# Fitting a helical minibinder to a DUF4296 protein

A protein surface that mixes aromatic, aliphatic and charged side chains poses an awkward chemical problem: a partner must cover nonpolar groups while compensating polar ones for the water they lose. Here the surface belongs to a DUF4296 domain-containing protein from Bacteroidota, and the partner is a helical minibinder of 82 residues.

Target sequence: MNRTDKLMTKQTVIYNFRKCFKLNIILSFGLIFLMTSCFYSGKYFASYTVQNKQTDKNAKVISIDFLNQLADKNSLTKDSKFDGIDTLGFYGQPYHYFKFWFEQIDSNTIVKLDYYGVYGSRKNQPYRDLFSELNDFMKTNFIIIEQDIKEENNAKKKEK

Starting binder: DMSERFIEFLEKLSDEEAQKAFELYKKIKAEALEEAKKSKNEEELEKRVYKLLDKYHKEAAKKGLAEIAFQAGAQILEAVFN

Structure prediction before any mutation:
């Protein structure tokens, strides 16, 4: 009698993750070490609604060129998962992930960034210059109709 | 909460991708626990865990699974630091 492998639904995966995560990880690491360090993580979200100034070039095309150069400058590695589509993924060491994507609404292009990173024991956002350079690029090259920028930095310290 | 972030990430995946993410998480967790048993202090634990996660990230990136490996590994790092 042959048994076929069954693909679990994501709801079953999530249920198993909750069960697996809570008990084993906390007990195992807690028994070995008392952690006294602060640790830090952060999020950065940016959304730029823009129009081209005076060129025939598409705002998306210009932005993609810049974003690839910006990623190289910051030693980020491109995520090949998005090859051939209009999303860009980049990751950096140890645990920083950047996702850029584009939406088109009439004559307006919306350029979006979602970043999440774990800084470990370092307090400060390591990519502040990257975010600043992106903002400068957008302001220099486009007419900005609207922008929304949200940054969160989370610090947690274990309580005795 | 990093567990909620991972769950939100899983909800965006297909069933096949979610299963791959969970299998990778389980494998990394098991190896991270073994590294913790070998570690003498917090500094050594951190170095061993980062080295382990870098290995998995490089292997996953070759298969187009870099984001999945990052999300799974971030959960392990959060547990170590929290």
């Amino acid at each position: 009698m042959n048994r076929t492998d069954k693909l679990m639904t994501k709801q079953t995966v999530i249920y198993n993750f909750r069960k697996c995560f809570k008990l084993n990880i906390i007990l195992s690491f807690g028994l070995i070490f008392l952690m006294t360090s602060c640790f830090y993580s952060g999020k950065y979200f940016a959304s730029y609604t823009v129009q081209n100034k005076q060129t025939d070039k598409n705002a998306k095309v210009i932005s993609i060129d810049f974003l690839n150069q910006l990623a190289d400058k910051n030693s980020l590695t491109k995520d090949s998962k998005f090859d051939g589509i209009d999303t860009l993924g980049f990751y950096g060491q140890p645990y920083h992930y950047f996702k850029f994507w584009f939406e088109q609404i009439d004559s307006n292009t919306i350029v979006k960034l979602d970043y999440y990173g774990v800084y470990g024991s370092r307090k400060n956002q390591p990519y502040r210059d990257l975010f600043s350079e992106l903002n400068d690029f957008m302001k220099t090259n486009f007419i900005i109709i609207e922008q929304d920028i949200k940054e969160e930095n989370n610090a947690k310290k274990k309580e005795k | 909460d990093m567990s909620e972030r991972f769950i939100e990430f899983l909800e965006k995946l297909s069933d096949e991708e979610a299963q791959k993410a969970f299998e990778l998480y389980k494998k990394i967790k098991a190896e991270a626990l073994e590294e913790a048993k070998k570690s003498k202090n917090e500094e050594e634990l951190e170095k061993r865990v980062y080295k382990l996660l870098d290995k998995y990230h490089k292997e996953a990136a070759k298969k187009g699974l870099a984001e999945i490996a990052f999300q799974a590994g971030a959960q392990i790092l959060e547990a170590v630091f929290n």

Every complex described here is predicted, and every effect on binding is computed rather than measured. Mutations are always in the binder, and each variant is made from and compared with the template, the best design so far.

## The helices of the binder

Glu16→Leu, applied to helix 2 of the starting design, yields a binder predicted to be about equivalent. The start has no reliable placement on the target, and exchanging this carboxylate for a hydrocarbon does not supply one. The start remains the template.

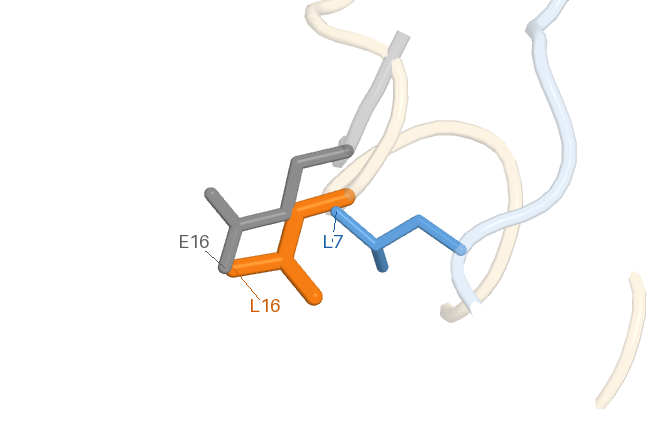
Glu16→Leu beside target Leu7, with the old side chain in gray, the new one in orange and the target in blue. Dashes in these pictures mark polar contacts in a single prediction; a bond that most other predictions lack is treated as absent in the text.

For Ala32→Met/Ala66→Lys/Phe81→Trp, the predicted direction of binding is downward. All three side chains grow, one in helix 2 and two in helix 4, and Lys66 adds a charge. Neither complex is defined well enough to say which change is responsible, and none is kept.

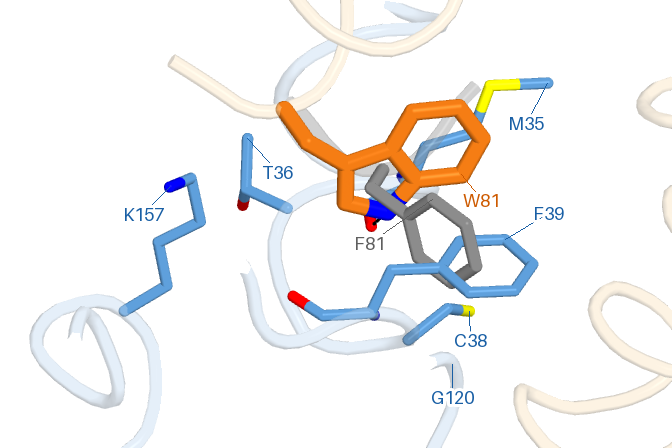
Phe81→Trp with target Met35, Thr36, Cys38 and Phe39.

Leu10→Trp, in helix 1, is computed to be unfavorable for binding. An indole needs much more room than a leucine, but without a trustworthy pose, crowding is only a guess. Leu10 stays.

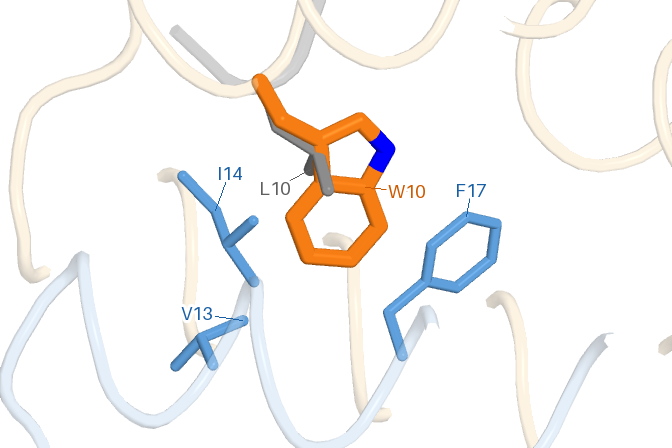
Leu10→Trp with target Val13, Ile14 and Phe17.

## Along the target's tyrosine-rich strands

Modeling suggests that, upon Phe70→Thr in helix 4, the binder gains a great deal of affinity. A well-defined complex appears, with Thr70 lying against target Tyr95, His96 and Tyr97 and hydrogen-bonding to the backbone of target Pro94. The smaller side chain probably lets the helix settle against this strand where a phenyl ring would hold it off. This variant becomes the template.

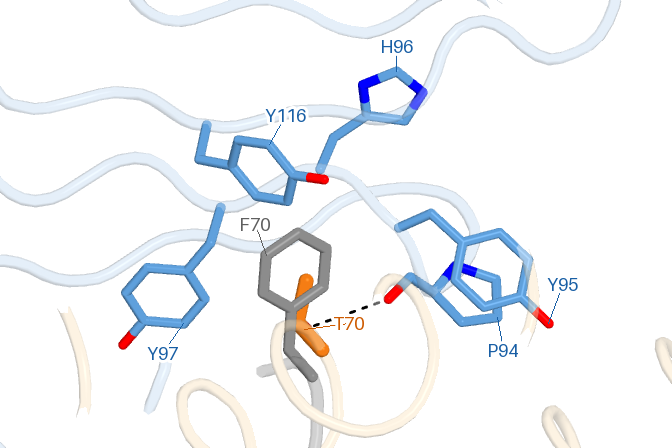
Phe70→Thr with target Pro94, Tyr95, His96 and Tyr97.

Tyr50→Phe, in helix 3, yields what is predicted to be a looser binder. The ring still meets target Tyr95, and the residue adds a backbone hydrogen bond to it and a contact with target Phe39, so the local picture does not explain the decline. Farther off, some contacts form while others go, including the salt bridge from binder Lys12 to target Asp114. The template keeps Tyr50.

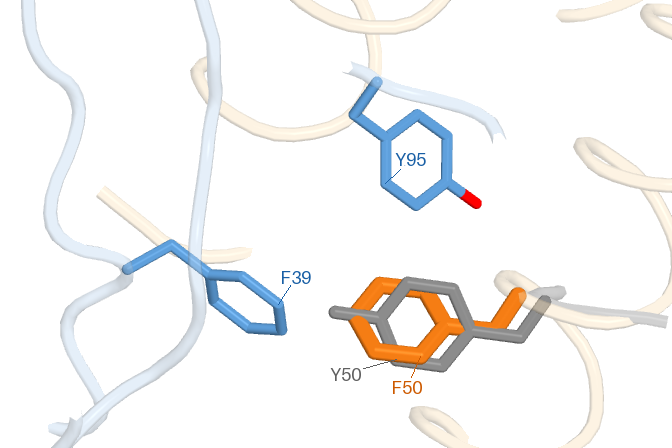
Tyr50→Phe with target Phe39 and Tyr95.

With Arg5→Val, in helix 1, predicted binding hardly moves either way. Arginine rests against target Lys43 and Tyr116 and hydrogen-bonds to the latter; valine retains only the packing against Tyr116. New salt bridges, from binder Glu4 to target Arg18 and binder Glu78 to target Lys156, may make up the difference. The mutation is not carried forward.

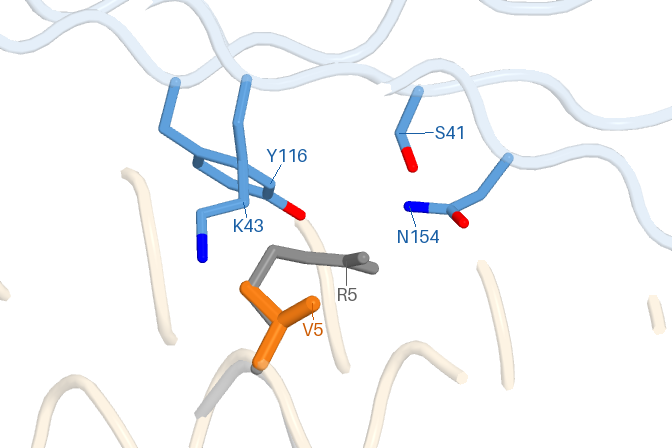
Arg5→Val with target Ser41, Lys43, Tyr116 and Asn154.

Ile7→Leu/Leu53→Ile/Gln71→Lys is strongly unfavorable for modeled binding. In the template, Ile7 of helix 1 nestles among target Ile14, Phe17 and Arg18, Leu53 of helix 3 meets target Tyr95, and Gln71 of helix 4 meets target Tyr116. The variant can no longer be placed reliably and is dropped. Altered branching could spoil a close fit, or the new charge could be unwelcome, but these effects cannot be separated.

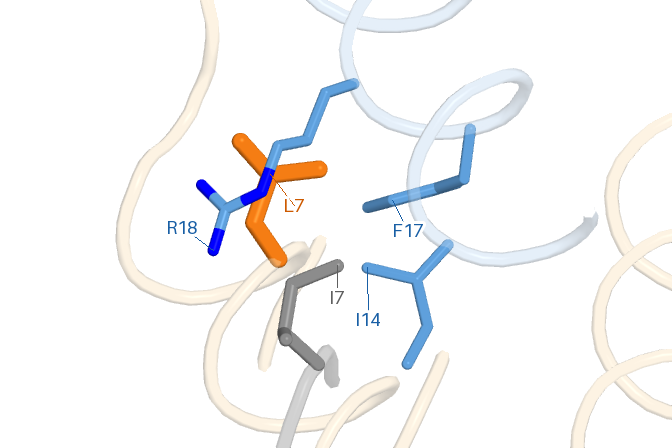
Ile7→Leu, overlaid on the template's pose, with target Ile14, Phe17 and Arg18.

## Helices 1 and 4 and their surroundings

Upon Met2→Gln/Gln71→His/Ala79→Asp, the binder is predicted to gain affinity. Near the ends of the chain, Met2 and Ala79 lean on target Phe21 and Ile25 respectively, whereas Gln2 and Asp79 merely graze target Asn154 and Asn24. His71 takes over the glutamine's contact with target Tyr116. A ring may suit that tyrosine better, or polar groups may suit the periphery, but no single mutation can take the credit. All three enter the template.

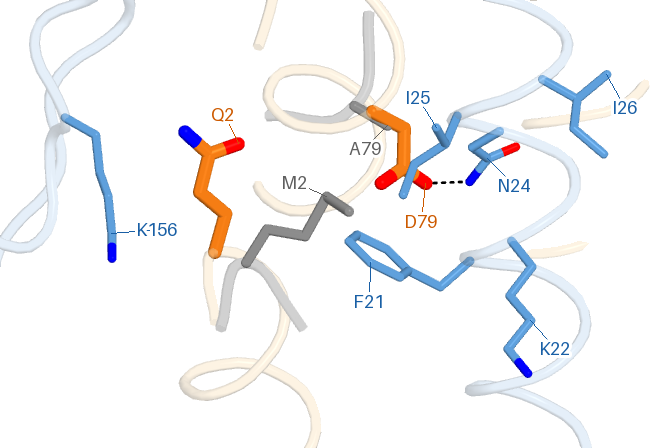
Ala79→Asp and Met2→Gln with target Phe21, Asn24 and Ile25.

Arg5→Leu/Tyr50→Met/Ala66→Glu sends predicted binding sharply downward, leaving no dependable pose. In the template, Arg5 touches target Lys43, Tyr50 touches target Phe39 and Tyr95, and Ala66 sits against target Tyr91 and Tyr97. Forcing a carboxylate against those last rings is a plausible cost, although the other mutations may contribute. The template stands.

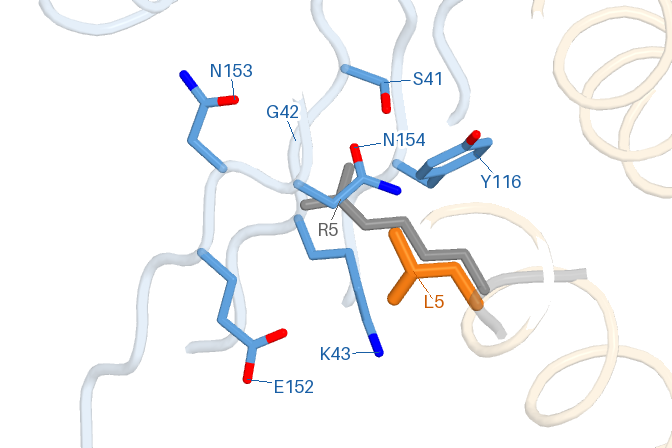
Arg5→Leu, overlaid on the template's pose, with target Lys43, Tyr116 and Glu152.

Glu17→Lys/Thr70→Ile/Glu78→Pro is computed to be highly unfavorable, and again the complex becomes uncertain. Lysine reverses the helix 2 charge that pairs with target Lys81. Isoleucine removes a hydroxyl and adds bulk beside target Tyr95, His96 and Tyr97. Glu78 only brushes target Asn154, but a proline there could distort helix 4. Any of these might be responsible, and none is retained.

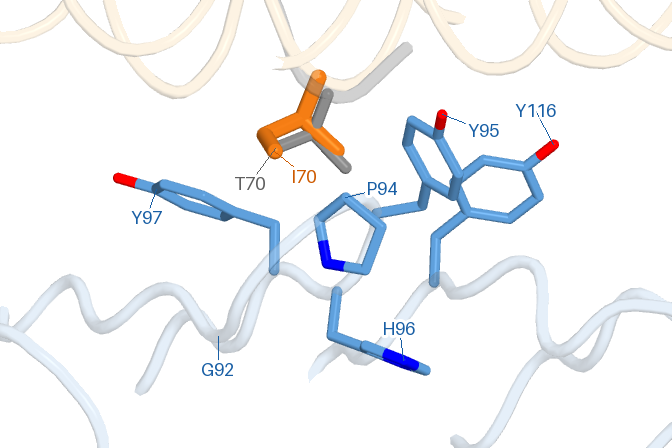
Thr70→Ile with target Pro94, Tyr95, His96 and Tyr97.

Modeling suggests that Glu67→Met, in helix 4, costs the binder much of its affinity. Glutamate lies along target Tyr97 and forms a salt bridge with target Lys99. Methionine keeps the tyrosine contact and reaches target Phe82, but cannot pair with the lysine. Salt bridges from binder Glu8 and Lys12 to target Lys43 and Asp114 also disappear. Extra nonpolar contact seems a poor exchange for this charge pairing, and Glu67 stays.

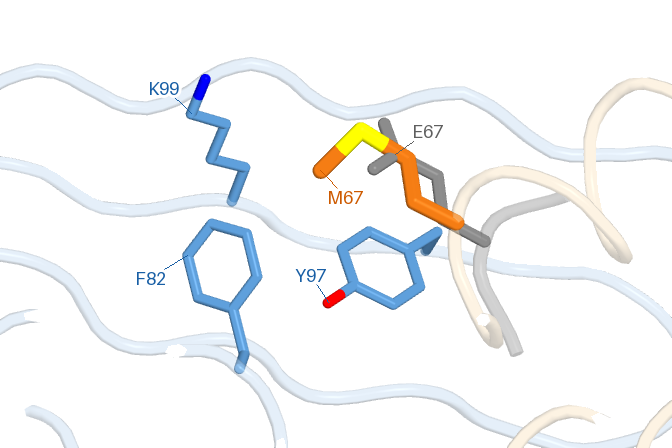
Glu67→Met with target Phe82, Tyr97 and Lys99.

Arg5→Tyr yields a tighter binder in the prediction. In this template arginine touches only target Lys43, whereas tyrosine spreads across target Ser41, Lys43, Tyr116, Glu152 and Asn154. Since valine is neutral in the earlier template, the ring's broad coverage is a likelier explanation than removal of the charge alone. Elsewhere, binder Asn82 picks up target Phe39 and binder Glu16 leaves target Leu7. Tyr5 joins the template.

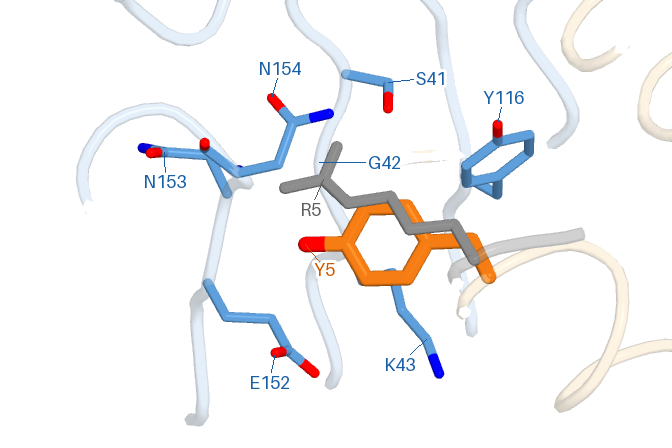
Arg5→Tyr with target Ser41, Lys43, Tyr116, Glu152 and Asn154.

## Around target Pro94 and Tyr95

For His57→Met, in helix 3, the computed direction is steeply downward. Histidine contacts target Tyr91 and Tyr95, while methionine scarcely reaches target Gln93. The binder shifts: its Glu8 trades target Lys43 for Lys99, and its Tyr5 loses target Ser41 and Asn154. The flat imidazole apparently helps set the orientation in a way that a flexible thioether cannot. His57 is retained.

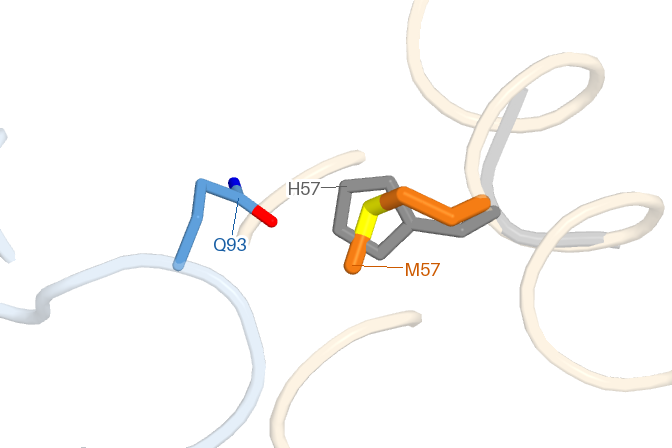
His57→Met with target Gln93, the template overlaid on the variant's pose.

Tyr50→Phe, made in the current template, is about neutral for predicted binding. Phenylalanine keeps the contact with target Phe39 but gives up target Pro94, and binder Asn82 no longer packs against Phe39. Given the earlier loss with the same mutation, the hydroxyl's value seems to depend on the surrounding sequence. The template is unchanged.

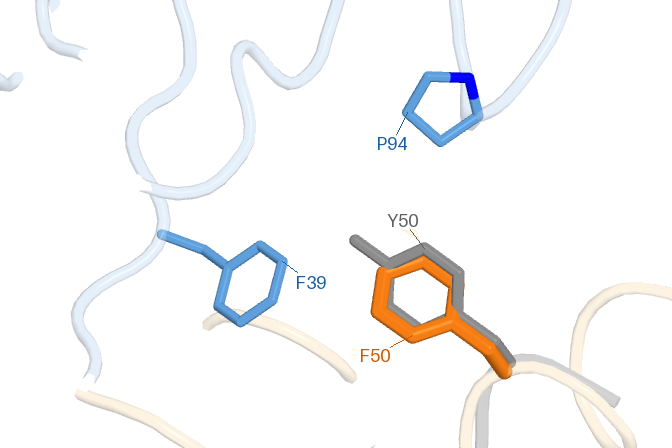
Tyr50→Phe with target Phe39 and Pro94.

Thr70→Trp is predicted to be very unfavorable. The indole meets the same target residues as threonine, Tyr95, His96 and Tyr97, but binder Tyr5 loses target Ser41 and Asn154, and binder Phe22 loses target Cys20. Bulk here probably levers other parts of the interface apart, consistent with the poor showing of the original phenylalanine. Thr70 stays.

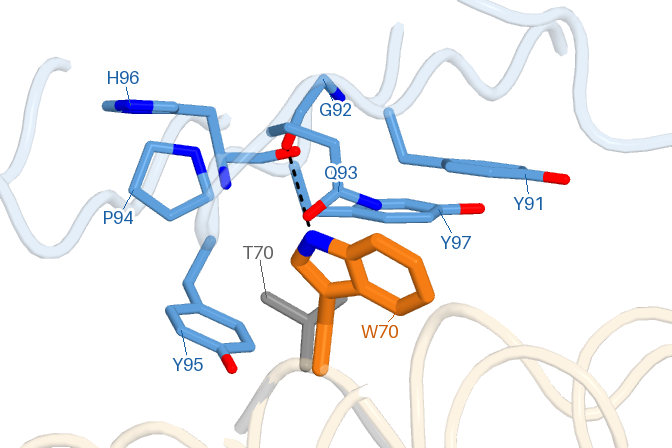
Thr70→Trp with target Tyr91, Tyr95, His96 and Tyr97.

## The interface as a whole

The best design carries Met2→Gln/Arg5→Tyr/Phe70→Thr/Gln71→His/Ala79→Asp. It has a confidently modeled interface and is predicted to bind far better than the start.

Final binder: DQSEYFIEFLEKLSDEEAQKAFELYKKIKAEALEEAKKSKNEEELEKRVYKLLDKYHKEAAKKGLAEIATHAGAQILEDVFN

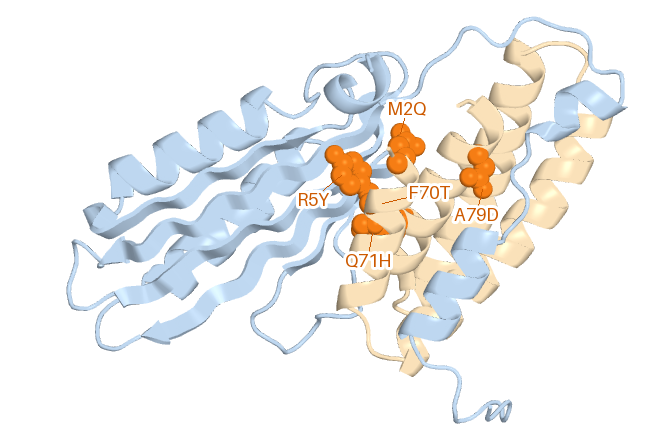
The final complex, with the target in pale blue, the binder in pale orange and side chains that differ from the start as orange spheres.

The predictions favor a close fit to the target's Tyr91, Tyr95 and Tyr97. On the binder, that means a small residue such as threonine at 70, the histidine ring at 57, and glutamate at 67 to pair with target Lys99. They also favor tyrosine at binder position 5, spanning target Lys43, Tyr116 and their neighbors. Binder Gln2, His71 and Asp79 are supported only as a set.

Nonpolar contacts complete the modeled interface, although their individual worth is untested: binder Ile7 and Phe22 cover the target helix around Phe17, and binder Leu77 and Phe81 meet target Phe39. Tyrosine is the safer choice at binder position 50. Above all, the predictions argue against a large aromatic at 70, and against trading the ring at 57 or the charge at 67 for a flexible nonpolar chain.